User: The target is Ubiquitin-related modifier 1 from Nosema bombycis.

Target sequence: MLVKFSGASNEELNRTPLVLPNSFKKIKDLFEFLSKEHPETRESFLEVDGRVKDGTLVIVDDQDWELLGSEEYELKGEDIILISSLHGG

Starting binder: HKEKKKESSEDKKKRKIKKLKLKLKRKKKLLIKLMRFFEQDEKAYMKEKKKGGSPAIIDQIKETLELIEKLIKKTEKQIKELEYELRRAMA

Here is the predicted structure of the unmutated complex.
Amino acid sequence: MLVKFSGASNEELNRTPLVLPNSFKKIKDLFEFLSKEHPETRESFLEVDGRVKDGTLVIVDDQDWELLGSEEYELKGEDIILISSLHGG
Amino acid sequence: HKEKKKESSEDKKKRKIKKLKLKLKRKKKLLIKLMRFFEQDEKAYMKEKKKGGSPAIIDQIKETLELIEKLIKKTEKQIKELEYELRRAMA
Repeated sequence: MLVKFSGASNEELNRTPLVLPNSFKKIKDLFEFLSKEHPETRESFLEVDGRVKDGTLVIVDDQDWELLGSEEYELKGEDIILISSLHGG
Repeated sequence: HKEKKKESSEDKKKRKIKKLKLKLKRKKKLLIKLMRFFEQDEKAYMKEKKKGGSPAIIDQIKETLELIEKLIKKTEKQIKELEYELRRAMA
């Protein structure tokens, strides 16, 4: 699966999608992993515990995650895009 | 005497229409969010350029605007396709 970030203050995170295994059951498990193993995500996208920061748009294969059940959505190998409304102010 | 409950042609049509309407509603909500993000980032882009901000920050905002624009175009196409399918299903 690919996870793309946009709107981050970290240039490297914005430019390079992360390539991850399809081993996460729920999207929250993925985000907990990302927050822990890619701490650069914590500035603009994820809280320390993997919760998505307010104002972040999460797109799962062209769908808004909020309409898929948010944190409890069961992943099926989709590509994910996180877009922050916060620019390194 | 066992009968399978058979969904009528009208019930099938109603179920298809309901599913298409739900998909369309979801895509329209996504489009609104994307347009809002685009507007916010467009303002941030202009503000950063006006104050002579870091070229790196300006480029990051520009790349985000390009991504959002691509997603808007894709979502608009999907909405048109769903509207066509809905119109045909209701005919």

Advisor: All structures and binding effects here are computed predictions, not measurements.

User: In the binder, Lys19 has no steady target contact, while Leu67 on helix 2 packs against the target's Lys4 and Ile83. Verdict on Lys19 to Arg with Leu67 to Phe?

Advisor: Beneficial, as predicted, so this mutant becomes the working design. Phe67 lies against the target's Lys4, Ser6 and Ile81, and Arg19 makes no lasting contact. The broad ring probably covers these strands better, though the pair isn't separated.

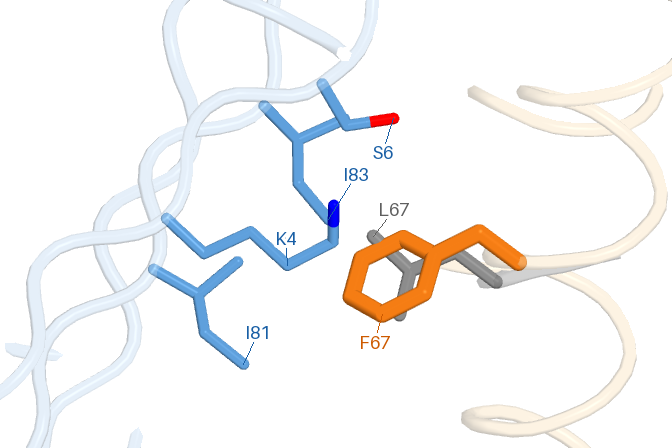
Leu67 to Phe by target Lys4, Ser6, Ile81 and Ile83, with the old side chain gray, the new orange and target residues blue. Only one of the repeated predictions is pictured each time, with dashes for its possible hydrogen bonds; the text follows the consensus of the predictions, so the two can differ.

User: On helix 2, Ile61 lacks a steady contact and Gln78 grazes the target's Asp62. Does Ile61 to Val with Gln78 to Asn strengthen binding?

Advisor: No, predicted binding gets weaker. Val61 meets target Leu86, Asn78 still grazes Asp62, and binder Gln60 loses its hydrogen bond to the backbone of target Ser9. The shorter side chains may shift the helix.

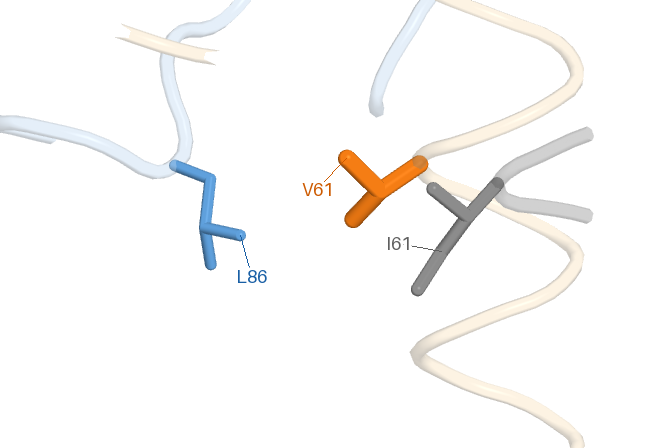
Ile61 to Val beside target Leu86.

User: On helix 1, Lys27 hydrogen-bonds to the backbone of target Asp62, and Leu30 rests on target Leu57 and Ile59. What's the verdict on Lys27 to Gln with Leu30 to Met?

Advisor: Unfavourable, with weaker predicted binding. Gln27 keeps the bond. Met30 retains Ile59 but leaves Leu57 for Asp62, Gln63 and Asp64. Trading nonpolar neighbours for polar ones may hurt, as may removing a positive charge near acids.

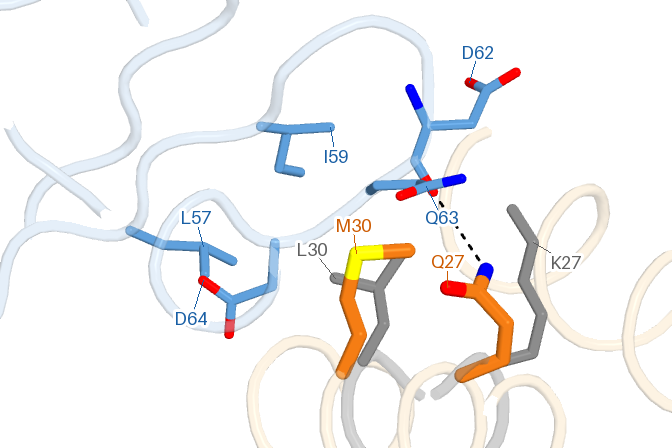
Leu30 to Met and Lys27 to Gln near target Leu57, Ile59, Asp62, Gln63 and Asp64.

User: Phe37 on helix 1 sits against target Leu57, Ile83 and Ser84, while Ile61 holds no contact. Characterise the effect of Phe37 to Tyr with Ile61 to Glu.

Advisor: Unfavourable: modelled binding suffers. Tyr37 hydrogen-bonds to the backbone of target Gly55, Ile83 and Ser85, and Glu61 meets target Leu86, but Gln60 again loses Ser9. The new bonds may not repay the cost of taking polar groups out of water.

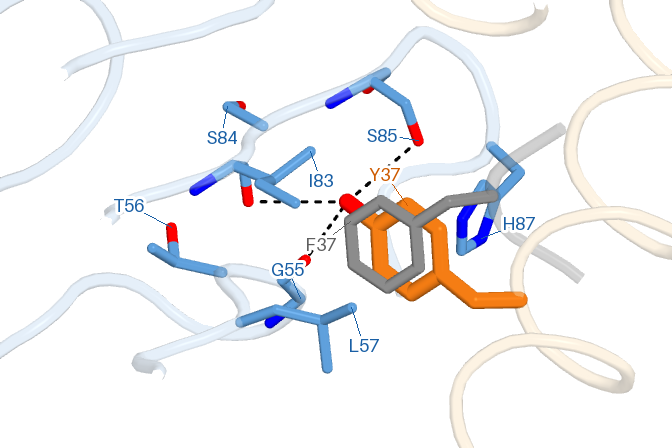
Phe37 to Tyr among target Gly55, Leu57, Ile83, Ser85 and His87.

User: Glu69 on helix 2 has no stable target contact. Verdict on Glu69 to Asp?

Advisor: Neutral in the predictions, and the working design stands. Asp69 keeps the charge and also stays clear of the target.

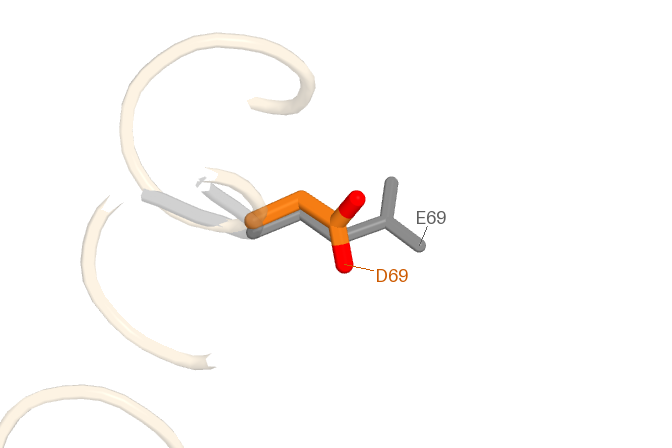
Glu69 to Asp, with no target residue close enough to draw.

User: Leu30 covers target Leu57 and Ile59, and Phe37 covers Leu57, Ile83 and Ser84. Does Leu30 to Val with Phe37 to Asp strengthen binding?

Advisor: No, predicted binding gets much weaker, and the mutant can't be placed reliably on the target. Shrinking one nonpolar side chain and making the other charged probably strips the hydrophobic centre of the interface.

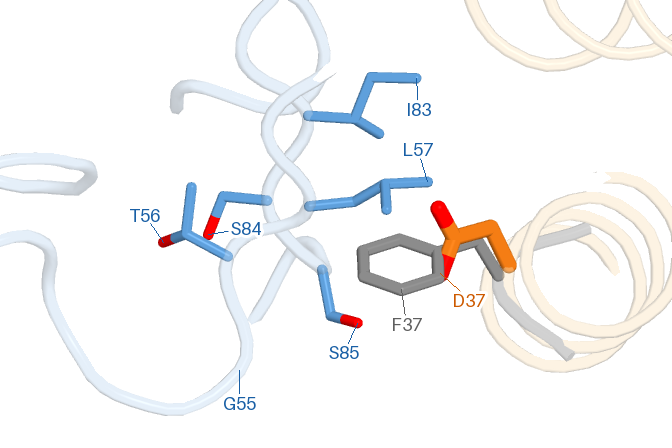
Phe37 to Asp, laid onto the earlier design's pose, near target Leu57, Ile83 and Ser84.

User: Gln40 on helix 1 hydrogen-bonds to target Ser85, and Lys74 on helix 2 forms a salt bridge with target Asp62. What's the verdict on Gln40 to Phe with Lys74 to Ile?

Advisor: Unfavourable, with weaker binding expected. Phe40 only brushes target His87, and Ile74 finds no steady partner. Two polar links go with little packing in return, which likely explains it.

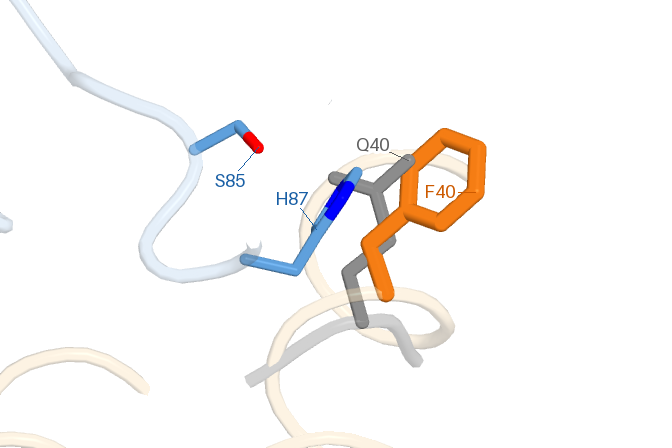
Gln40 to Phe near target Ser85 and His87.

User: On helix 1, Arg26 leans on the target's Leu67 and Asp41 just reaches its Ser85. Characterise the effect of Arg26 to Gln with Asp41 to Tyr.

Advisor: Favourable: predicted binding improves, and both replacements enter the working design. Gln26 keeps the same contact. Tyr41 packs against target Gly7 and Leu86 and hydrogen-bonds to the backbone of Ser84. A ring bridging two target loops is a plausible gain, though Gln26 may contribute.

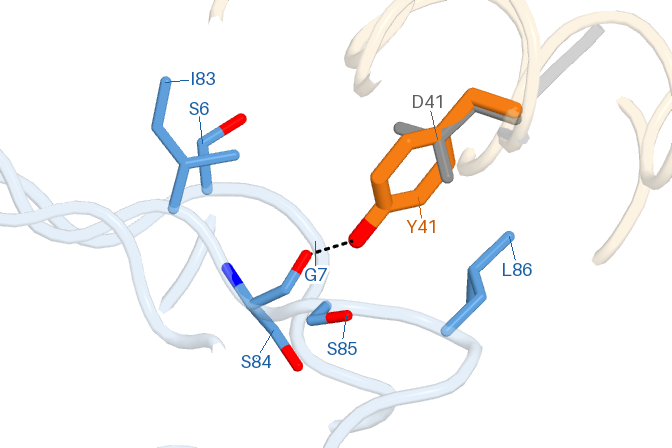
Asp41 to Tyr near target Gly7, Ser84, Ser85 and Leu86.

User: The binder's Ser9, early in helix 1, makes no lasting target contact. Verdict on Ser9 to Pro?

Advisor: Neutral, by prediction, so it isn't kept. Pro9 also lies outside the interface, where any disturbance to the helix presumably matters little.

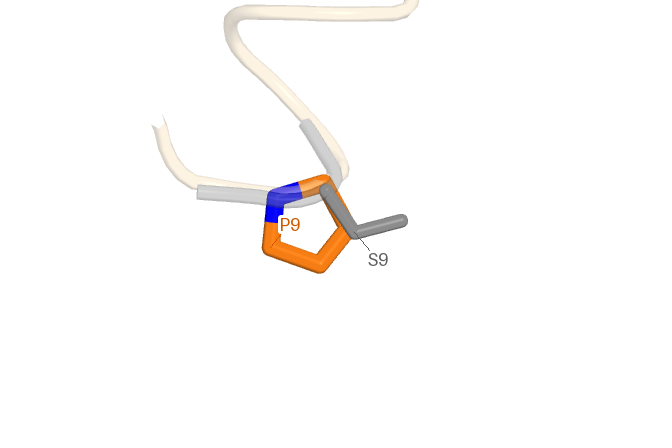
Ser9 to Pro, with no target residue within drawing range.

User: Phe37 now touches target Leu57, Ile83 and Ser85. Does Phe37 to Trp strengthen binding?

Advisor: No, computed binding drops sharply. Trp37 keeps Leu57 and Ile83 but loses Ser85, and binder Leu34 comes off Leu57. The double ring seems too bulky to fit without displacing its neighbour.

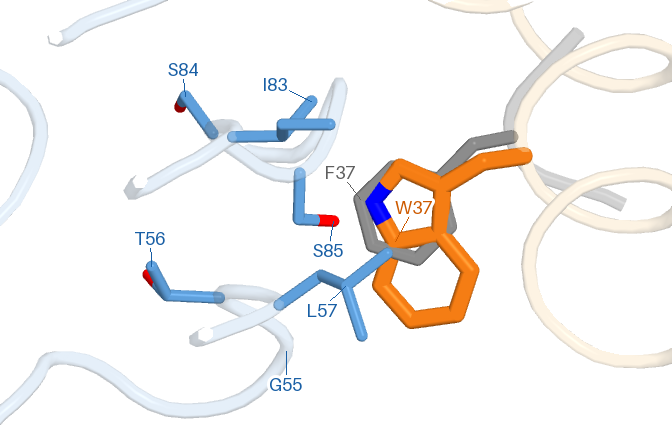
Phe37 to Trp against target Leu57, Ile83 and Ser85.

User: Leu30 rests on target Ile59, and Phe37 on Leu57, Ile83 and Ser85. What's the verdict on Leu30 to Arg with Phe37 to Tyr?

Advisor: Very unfavourable in the predictions, with no dependable bound arrangement. A charge facing Ile59 is probably costly, but Tyr37 also appears in an earlier weaker mutant, so the blame may be shared.

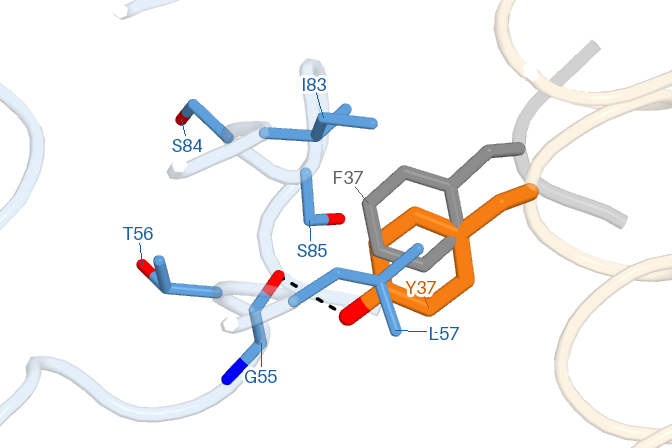
Phe37 to Tyr near target Gly55, Leu57, Ile83 and Ser85.

User: Take Leu30, on target Ile59, by itself. Characterise the effect of Leu30 to Tyr.

Advisor: Unfavourable: predicted binding suffers. Tyr30 leaves Ile59 to touch target Gln63 and Asp64 and hydrogen-bond to the backbone of Asp62. Despite some gains elsewhere, binder Lys27 loses its bond to that backbone and Leu34 loses Leu57. Leucine apparently fits the nonpolar patch better.

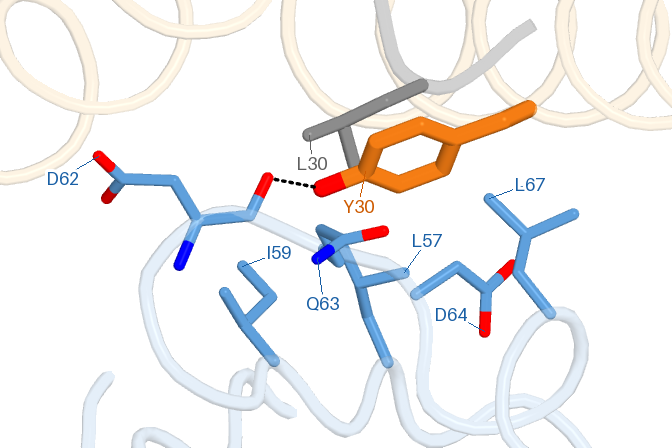
Leu30 to Tyr near target Ile59, Asp62, Gln63 and Asp64.

User: Gln60 on helix 2 hydrogen-bonds to the backbone of target Ser9. Verdict on Gln60 to Asn?

Advisor: Beneficial, as modelled, and Asn60 joins the working design. It hydrogen-bonds to target Asn14 and the backbone of Ala8 and Ser9, and packs against Glu11. Binder Thr64 also gains a bond to Asn14. One carbon fewer seems to put the amide at the right distance for this polar network.

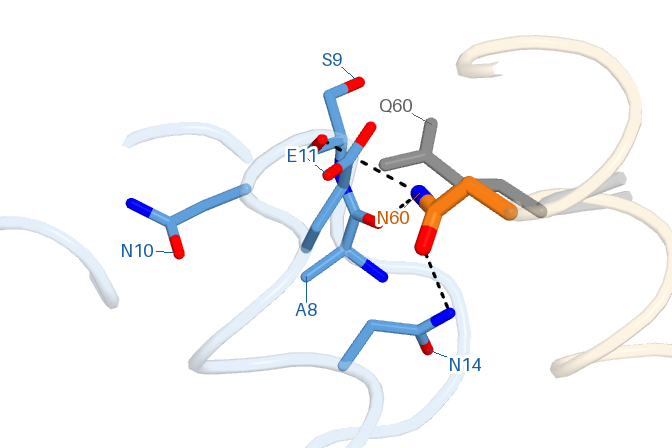
Gln60 to Asn among target Ala8, Ser9, Glu11 and Asn14.

User: Ile68 on helix 2 packs against target Ile83. Does Ile68 to Lys strengthen binding?

Advisor: No, predicted binding gets far weaker. Lys68 holds no target contact, and binder Leu30 and Leu34 lose their packing on the Leu57 and Ile59 patch. A charge here probably unsettles the whole hydrophobic cluster.

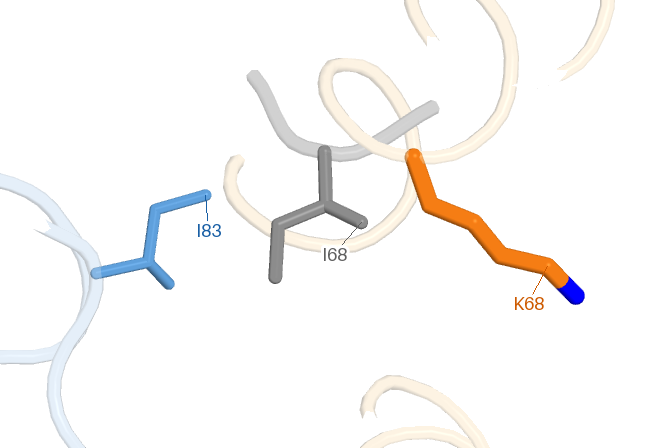
Ile68 to Lys beside target Ile83.

User: Asn60 bonds to target Ala8, Ser9 and Asn14, while nearby Glu63 skims target Asn14 and Arg15. What's the verdict on Asn60 to Tyr with Glu63 to Arg?

Advisor: Strongly unfavourable, with much weaker predicted binding. Tyr60 lies against target Gly7, Ala8 and Glu11 without the hydrogen bonds. Arg63 forms a salt bridge with Glu11, which apparently can't make up for the lost network.

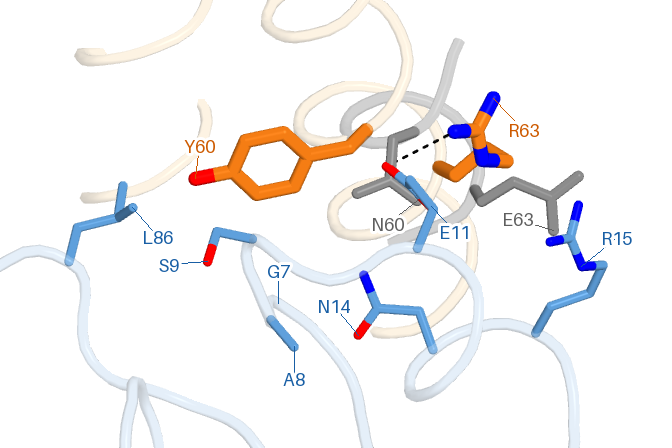
Asn60 to Tyr and Glu63 to Arg near target Gly7, Ala8, Ser9, Glu11, Asn14 and Arg15.

User: Gln26 touches the target's Leu67, and the binder's Phe67 covers target Lys4, Ser6 and Ile81. Characterise the effect of Gln26 to Met with Phe67 to Pro.

Advisor: Unfavourable: expected binding suffers badly. Met26 keeps its contact, but Pro67 hardly reaches Ser6, and Asn60 loses Ser9 and Glu11. Proline is the likelier cause, since it removes the ring's packing and tends to kink a helix.

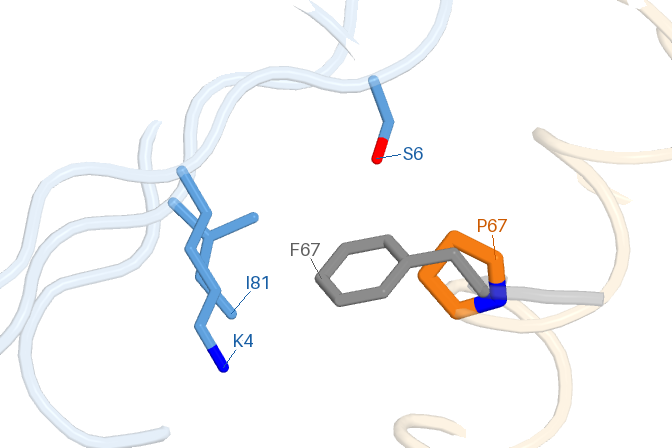
Phe67 to Pro near target Lys4, Ser6 and Ile81.

User: Gln78 now touches and hydrogen-bonds to target Asp62. Verdict on Gln78 to His?

Advisor: Neutral, as computed, so Gln78 stays. His78 keeps the contact without the bond, suggesting that this bond adds little.

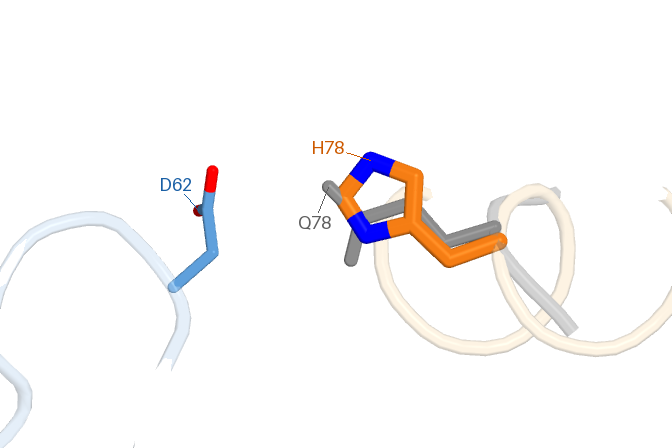
Gln78 to His beside target Asp62.

User: Which design is best overall, and what does this target want?

Advisor: The best carries Lys19 to Arg, Arg26 to Gln, Asp41 to Tyr, Gln60 to Asn and Leu67 to Phe. It is predicted to bind far better than the start, with a confidently modelled interface.

Final binder: HKEKKKESSEDKKKRKIKRLKLKLKQKKKLLIKLMRFFEQYEKAYMKEKKKGGSPAIIDNIKETLEFIEKLIKKTEKQIKELEYELRRAMA

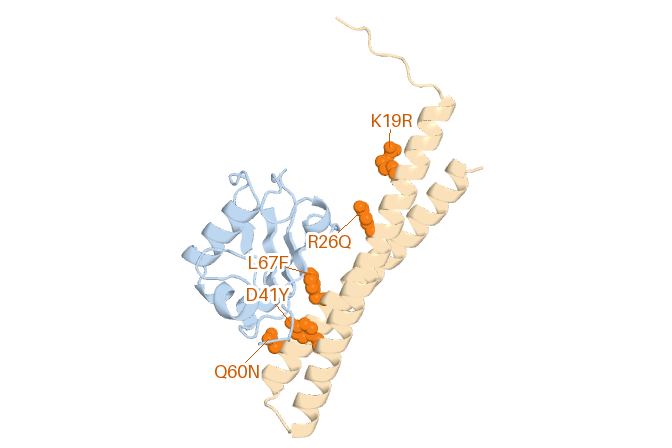
The final complex, target pale blue and binder pale orange, with side chains that differ from the start as orange spheres.

The predictions favour a snug hydrophobic centre, with binder Leu30, Leu34, Phe37 and Ile68 over the target's Leu57, Ile59 and Ile83. Around it, the favoured design has aromatic rings: Phe67 on the target's strands and Tyr41 between its Gly7 and Leu86.

At the polar edges, the predictions prefer a short amide at binder position 60, facing target Ala8, Ser9 and Asn14. They also support keeping Gln40 near target Ser85 and Leu86, and Lys27, Lys33 and Lys74 by the target's acidic Asp62, Asp64 and Glu66, though none of these is tested alone.

They disfavour charges in the centre, larger rings at binder positions 30 and 37, and proline within the contacting stretch of helix 2. Extra hydrogen bonds or salt bridges don't appear to pay when they displace good packing or an existing network.